# Substitutions in a nanobody against an MmcB-related protein

The target is a DNA repair protein, the MmcB-related protein from Pseudomonadota.

Target sequence: MPGQLLARGVCRHLASQGFAVIEEFTPERGKRVDVMALGPNGEIWVVECKSSRADFMTDGKWRGYLEWCDRYFWAVDQDFPTDLLPDGTGLIIADAYDAEVLRMAPEEKLPGSRRNALIRKFAAQAARRLQLLRDPDFGLTPY

Starting nanobody, numbered sequentially along the chain: QVQLQESGGGLVQPGGSLRLSCAASGTTSSIYLDGWYRQAPGKERELVASILPRGRLKYAESVEGRFTISRDNVKNTLYLQMNSLKPEDTAMYYCRDILTHSWGQGTQVTVSS

Predicted complex (target, then binder):
Amino acid sequence: MPGQLLARGVCRHLASQGFAVIEEFTPERGKRVDVMALGPNGEIWVVECKSSRADFMTDGKWRGYLEWCDRYFWAVDQDFPTDLLPDGTGLIIADAYDAEVLRMAPEEKLPGSRRNALIRKFAAQAARRLQLLRDPDFGLTPY
Amino acid sequence: QVQLQESGGGLVQPGGSLRLSCAASGTTSSIYLDGWYRQAPGKERELVASILPRGRLKYAESVEGRFTISRDNVKNTLYLQMNSLKPEDTAMYYCRDILTHSWGQGTQVTVSS
Repeated sequence: MPGQLLARGVCRHLASQGFAVIEEFTPERGKRVDVMALGPNGEIWVVECKSSRADFMTDGKWRGYLEWCDRYFWAVDQDFPTDLLPDGTGLIIADAYDAEVLRMAPEEKLPGSRRNALIRKFAAQAARRLQLLRDPDFGLTPY
Repeated sequence: QVQLQESGGGLVQPGGSLRLSCAASGTTSSIYLDGWYRQAPGKERELVASILPRGRLKYAESVEGRFTISRDNVKNTLYLQMNSLKPEDTAMYYCRDILTHSWGQGTQVTVSS
């Protein structure tokens, strides 16, 4: 299943559980995660969607995202070879309409300063996207 | 290691009923039994019924209204209630654990007069 459809199911589920969710979040320049979820108590979850063995095997940079979340999850469909996925991570089974946490990720709490920076980045990116819906020319640089 | 055992197959007359069970054993980790599949001689394995995330149900068009899938998470057992059986339901029936990509050995269902 395409990663965008997995992310939709993940976002639907996590939103129903009280998380604020954003797709394609940028924790720092040059890096992007498929889903970031901000919980009601300030929990930060990152979810990476994988569509196939090849998709997972070509991702050499995923470990670098562990420093931007309290819990890290893989989201895959029911046909994905889940035995490829590292044991020290969470597992979500998803389709385009919903998702279910099958293995809770271990918690590695972020330092407070990094948590605060990520929450501000979440707010800024969410606010910009919301304003672009209201004013599609918002933020365009004239050249 | 996960081992899956299907049971409940057999020979039945058209219009009859069977209940299949798939029991999982040999593991201390999570098991996720997602569905029933079947393979008739000379055909590819096909989905019969599955449990999608958060318990949504999906059935093959040919069995909808006649078959009912259910799962007992306490017993790690998957069930298929098959009613109004037809000769075209004759096949080897399999269950699957998606966490290990394991299949059972199958249970034969034969529908004939």

All structures here are models, and every outcome reflects a prediction about the interface rather than a measured affinity.

Mutant 1. With aspartate in place of Ser30 and serine in place of Tyr32, both in CDR1, computed binding goes down sharply. Ser30 has no steady contact, but Tyr32 hydrogen-bonds to the target's Glu100 and rests against it and Leu102. Serine is probably too short to do the same, though the added charge could also contribute. The mutant cannot be placed reliably, so the starting design remains the current lead.

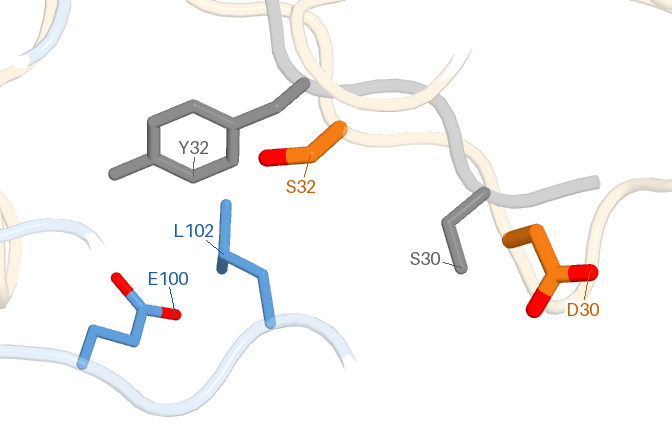
Ser32 and Asp30 with target Glu100 and Leu102, showing old side chains in gray, new ones in orange and target residues in blue. The close-ups each come from a single predicted structure, whose polar contacts are dashed; the discussion ignores those that don't recur across predictions.

Mutant 2. Glutamate in place of Ile98, in CDR3, is strongly disfavored by the calculation. The isoleucine lies against the target's Gln78 and Ile93 and makes a backbone hydrogen bond to Thr82. No dependable model emerges with glutamate, plausibly because it brings a charge to a nonpolar contact on an already acidic surface.

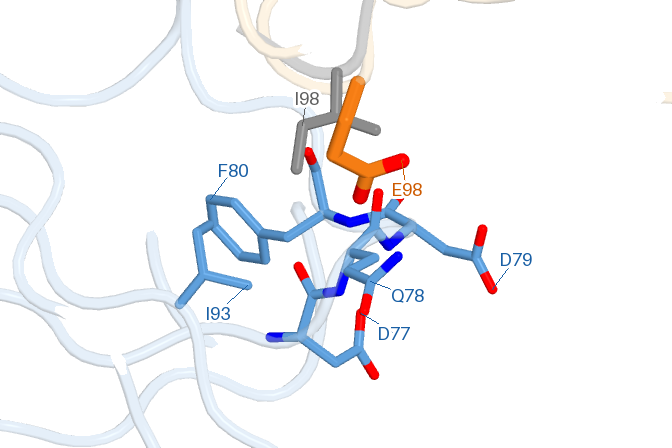
Glutamate in place of Ile98, overlaid on the earlier pose, with target Gln78, Asp79 and Ile93.

Mutant 3. Tryptophan in place of Pro53, in CDR2, is predicted to impair binding severely. Proline sits against target strand residues Ile93, Ala94, Asp95 and Ala99. The large, rigid indole may not fit there, although the mutant's position is too uncertain to show a clash.

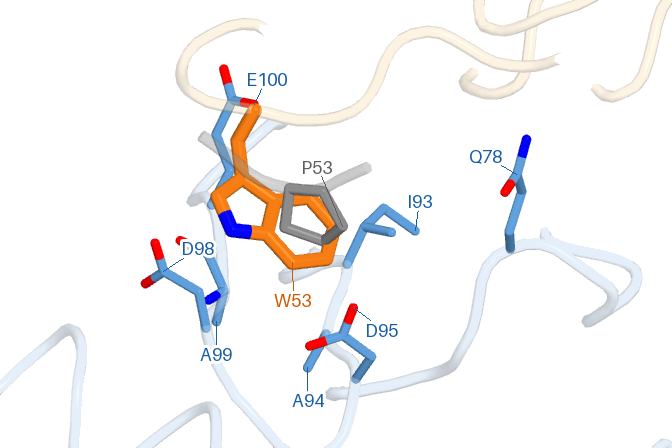
Tryptophan in place of Pro53, with target Ile93, Ala94, Asp95 and Ala99.

Mutant 4. Lysine in place of Arg54 and valine in place of Arg56 together send computed binding far down, leaving no trustworthy pose. These CDR2 arginines form salt bridges with the target's Asp98 and Asp95, respectively, and Arg54 also touches His13. Lysine keeps the charge but has fewer hydrogen-bond donors, while valine cannot form a salt bridge at all. Either could be responsible.

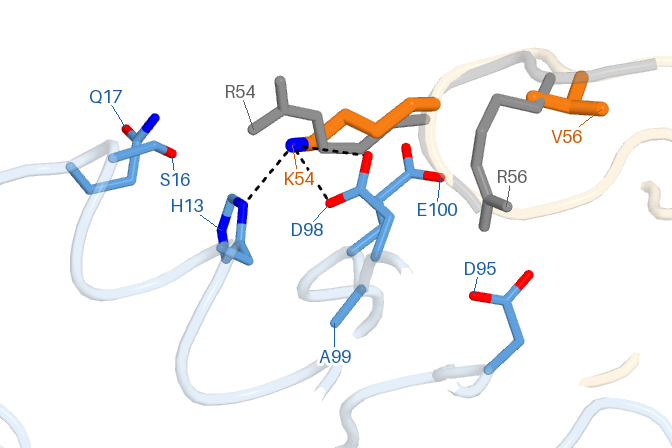
Lys54 and Val56 replacing the arginines, with target His13, Asp95 and Asp98.

Mutant 5. Leucine in place of Pro53 is strongly favored by the calculation. Where proline touched the target's Ile93 through Asp95 and Ala99, leucine meets Asp98 and Ala99 and adds a backbone hydrogen bond to Glu100. Unlike proline, it has a backbone NH to donate, and it is slimmer than tryptophan, which may explain the gain.

Elsewhere, nanobody Leu52 now touches target Gln78, and Arg54 bonds to the backbone of target Ala99. Arg54 loses its packing against His13 and Asp98, and nanobody Arg96 loses a salt bridge to target Asp79. This mutant becomes the current lead.

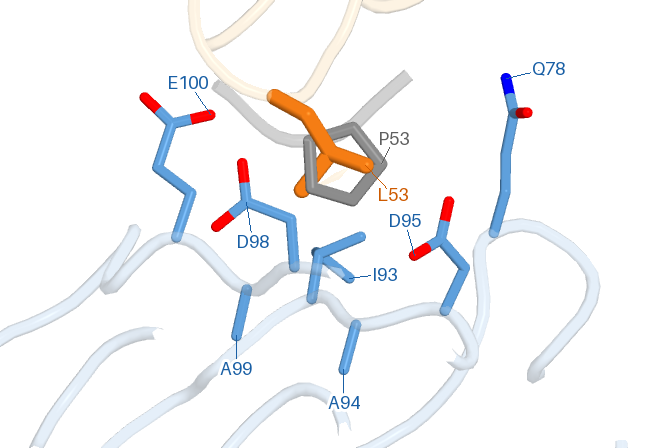
Leucine in place of Pro53, with target Ile93, Asp95, Asp98, Ala99 and Glu100.

Mutant 6. Leucine in place of Asp34, combined with lysine in place of Arg56, is predicted to impair binding greatly. Leucine cannot reproduce the hydrogen bond from Asp34, in CDR1, to the target's Gln78. Lysine could still pair with target Asp95, though with different reach and geometry. The model is unreliable, and the two effects cannot be separated.

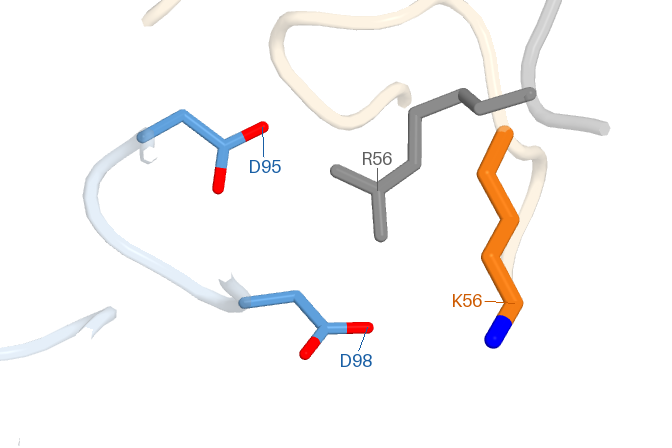
Lysine in place of Arg56, with target Asp95 and Asp98.

Mutant 7. Computed binding drops steeply with aspartate in place of Tyr32 and phenylalanine in place of Leu99. Both original residues, from CDR1 and CDR3, touch the target's Leu102. Aspartate removes a ring and puts negative charge near target Glu100, while phenylalanine adds bulk. With no convincing pose, either explanation remains possible.

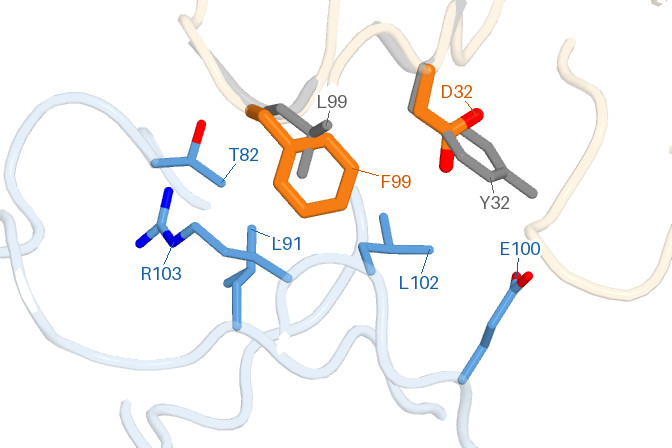
Phe99 and Asp32 overlaid on the earlier pose, with target Glu100 and Leu102.

Mutant 8. Histidine in place of Arg54, together with isoleucine in place of Leu99, is predicted to improve binding. His54 gives up the salt bridge to the target's Asp98 and hydrogen-bonds to His13, while keeping arginine's contacts with Ala99 and Glu100. Ile99 preserves the nonpolar contact with target Leu102 and adds a backbone hydrogen bond to Thr82.

Nanobody Leu53 also gains contact with target Asp95, and nanobody His101 bonds to target Asp83. The added bonds may outweigh the lost salt bridge, but neither substitution can be credited alone. Both are carried into the current lead.

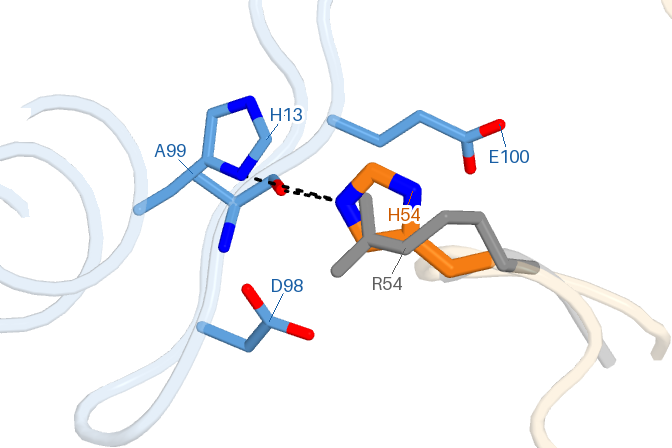
Histidine in place of Arg54, with target His13, Asp98, Ala99 and Glu100.

Mutant 9. Tyrosine in place of Arg56 makes computed binding go down heavily, and the complex can no longer be modelled with confidence. This substitution tests position 56 by itself. A neutral ring cannot replace the salt bridge to the target's Asp95, which suggests that this pairing helps anchor CDR2.

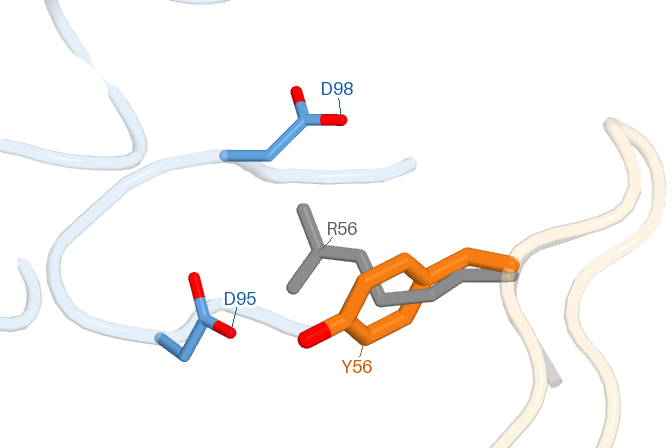
Tyrosine in place of Arg56, overlaid on the earlier pose, with target Asp95 and Asp98.

Mutant 10. Leucine in place of Ser50, in CDR2, is heavily disfavored by the calculation, with no settled pose. The serine only grazes the target's Gln78, so lost contacts do not explain the result. Leucine may crowd the glutamine, which already engages nanobody Asp34, Leu52 and Ile98.

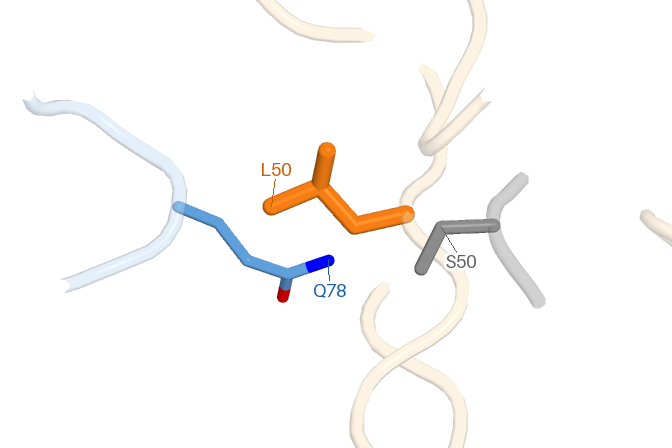
Leucine in place of Ser50, with target Gln78.

Mutant 11. Asparagine in place of Arg56 and glutamine in place of His101 are together predicted to impair binding substantially. Asn56 finds no steady partner, so the salt bridge to the target's Asp95 disappears. In CDR3, Gln101 still touches target Asp83, but hydrogen-bonds to Thr82 instead and loses contact with Pro81.

Nanobody His54 trades its bond to the backbone of target Ala99 for one to Asp98, and Leu52 loses touch with target Ile93. Given mutant 9, the missing arginine is a likely cause, though glutamine may share responsibility.

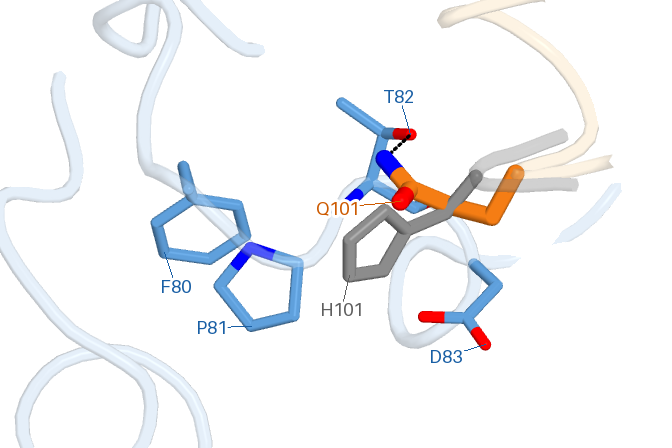
Glutamine in place of His101, with target Pro81, Thr82 and Asp83.

Mutant 12. With aspartate in place of Ile99, computed binding falls a long way and the nanobody's placement becomes uncertain. Isoleucine covers the target's Leu102 and makes a backbone hydrogen bond to Thr82. Aspartate could in principle keep that bond, so the likelier cost is a charged group against a hydrophobic side chain.

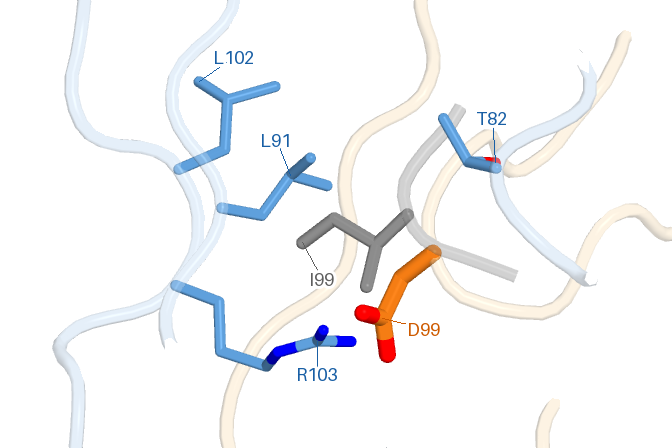
Aspartate in place of Ile99, overlaid on the earlier pose, with target Thr82, Leu91 and Leu102.

Mutant 13. Methionine in place of Leu53, paired with phenylalanine in place of Ile99, is strongly disfavored by the calculation. In the current lead, Leu53 fits against the target's Ile93, Asp95 and Ala99, and Ile99 against Leu102. Both replacements are nonpolar, so shape may matter: methionine is longer and more flexible, and phenylalanine is wider. No credible pose is available to tell which matters more.

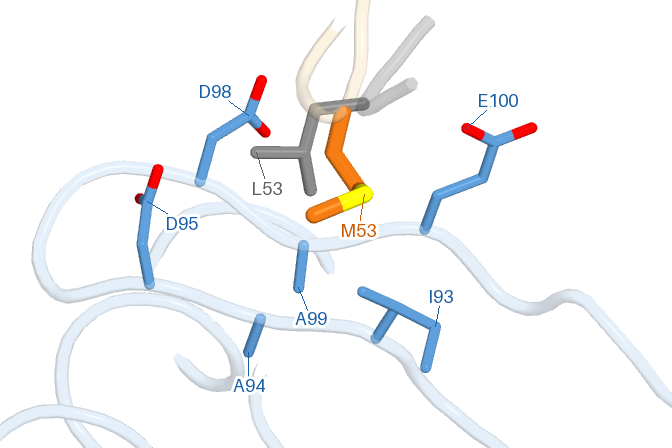
Methionine in place of Leu53, with target Ile93, Asp95, Ala99 and Glu100.

Mutant 14. Valine in place of Leu52 leaves computed binding essentially unchanged. Both side chains reach from CDR2 to the target's Gln78 and Ile93, although nanobody Ile98 loses its own contact with Ile93. The site appears to tolerate a smaller branched residue, and the current lead keeps leucine.

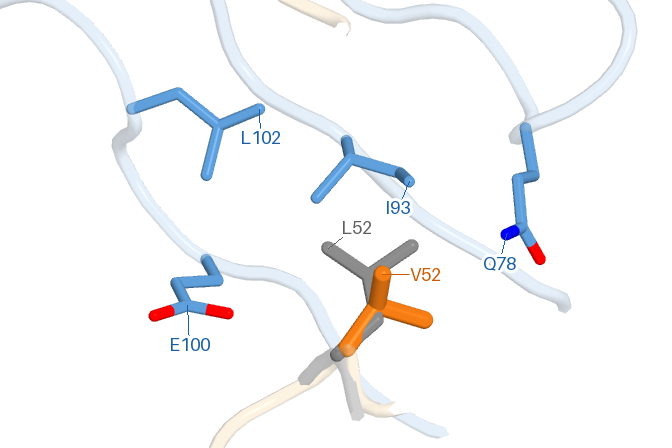
Valine in place of Leu52, with target Gln78 and Ile93.

Mutant 15. Asparagine in place of His101 makes computed binding go up. Like histidine, it touches and hydrogen-bonds to the target's Asp83. It gives up contact with Pro81 but adds a backbone hydrogen bond to Thr82. The compact amide may let CDR3 settle against this short helix while keeping the Asp83 bond that glutamine lacked. Asn101 joins the current lead.

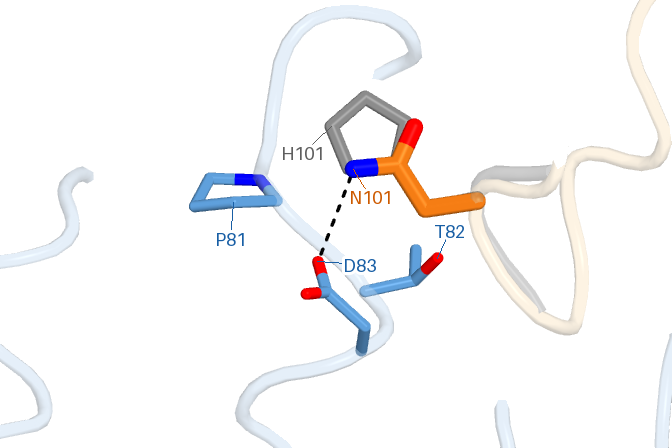
Asparagine in place of His101, with target Pro81, Thr82 and Asp83.

Mutant 16. Leucine in place of Arg56, along with tryptophan in place of Thr100, is predicted to impair binding severely and yields no reliable model. Leucine removes the charge that pairs with the target's Asp95. Thr100, in CDR3, only brushes target Thr82 and Asp83, and tryptophan might crowd them, but its effect is not isolated.

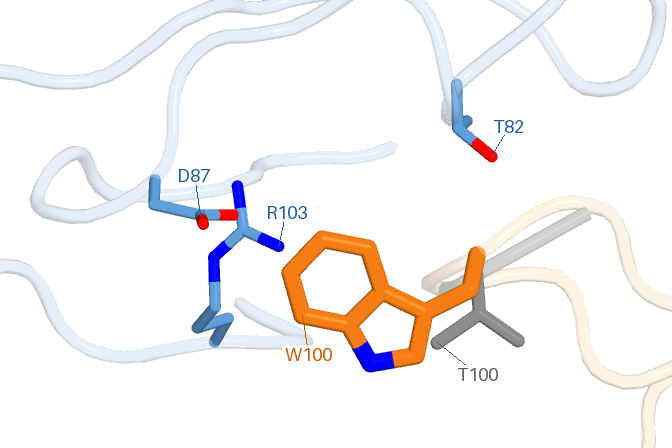
Tryptophan in place of Thr100, overlaid on the earlier pose, with target Thr82, Asp87 and Arg103.

The best design overall is mutant 15, which carries Leu53, His54, Ile99 and Asn101. Its interface is modelled with confidence, and its computed binding is far above that of the starting nanobody.

Final sequence: QVQLQESGGGLVQPGGSLRLSCAASGTTSSIYLDGWYRQAPGKERELVASILLHGRLKYAESVEGRFTISRDNVKNTLYLQMNSLKPEDTAMYYCRDIITNSWGQGTQVTVSS

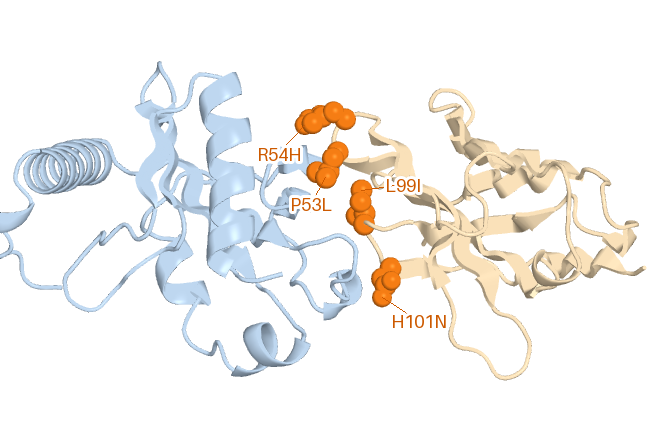
The final complex, with the target pale blue, the nanobody pale orange and the substituted side chains as orange spheres.

Against this target, the predictions favor nonpolar side chains of moderate size, supported by backbone hydrogen bonds. In CDR2, leucine at 53 fits beside the target's Asp95 and Ala99 and bonds to Glu100, while leucine or valine at 52 covers Gln78 and Ile93. In CDR3, isoleucine at 98 also meets Gln78 and Ile93, and isoleucine at 99 meets Leu91 and Leu102. Both make backbone bonds to target Thr82.

Around these, the calculations favor specific polar partners: arginine at 56 for the target's Asp95, and asparagine at 101 for Asp83 and Thr82. Histidine at 54 serves for target Ala99 and Glu100, with no salt bridge to Asp98 required. Nanobody Tyr32 and Asp34, which bond to target Glu100 and Gln78, are worth retaining, though each was changed only alongside another substitution.

The predictions argue against acidic residues at nanobody positions 98 and 99, tryptophan at 53, leucine at 50 and giving up Arg56. Phenylalanine at 99 is also suspect, although it was never tested alone.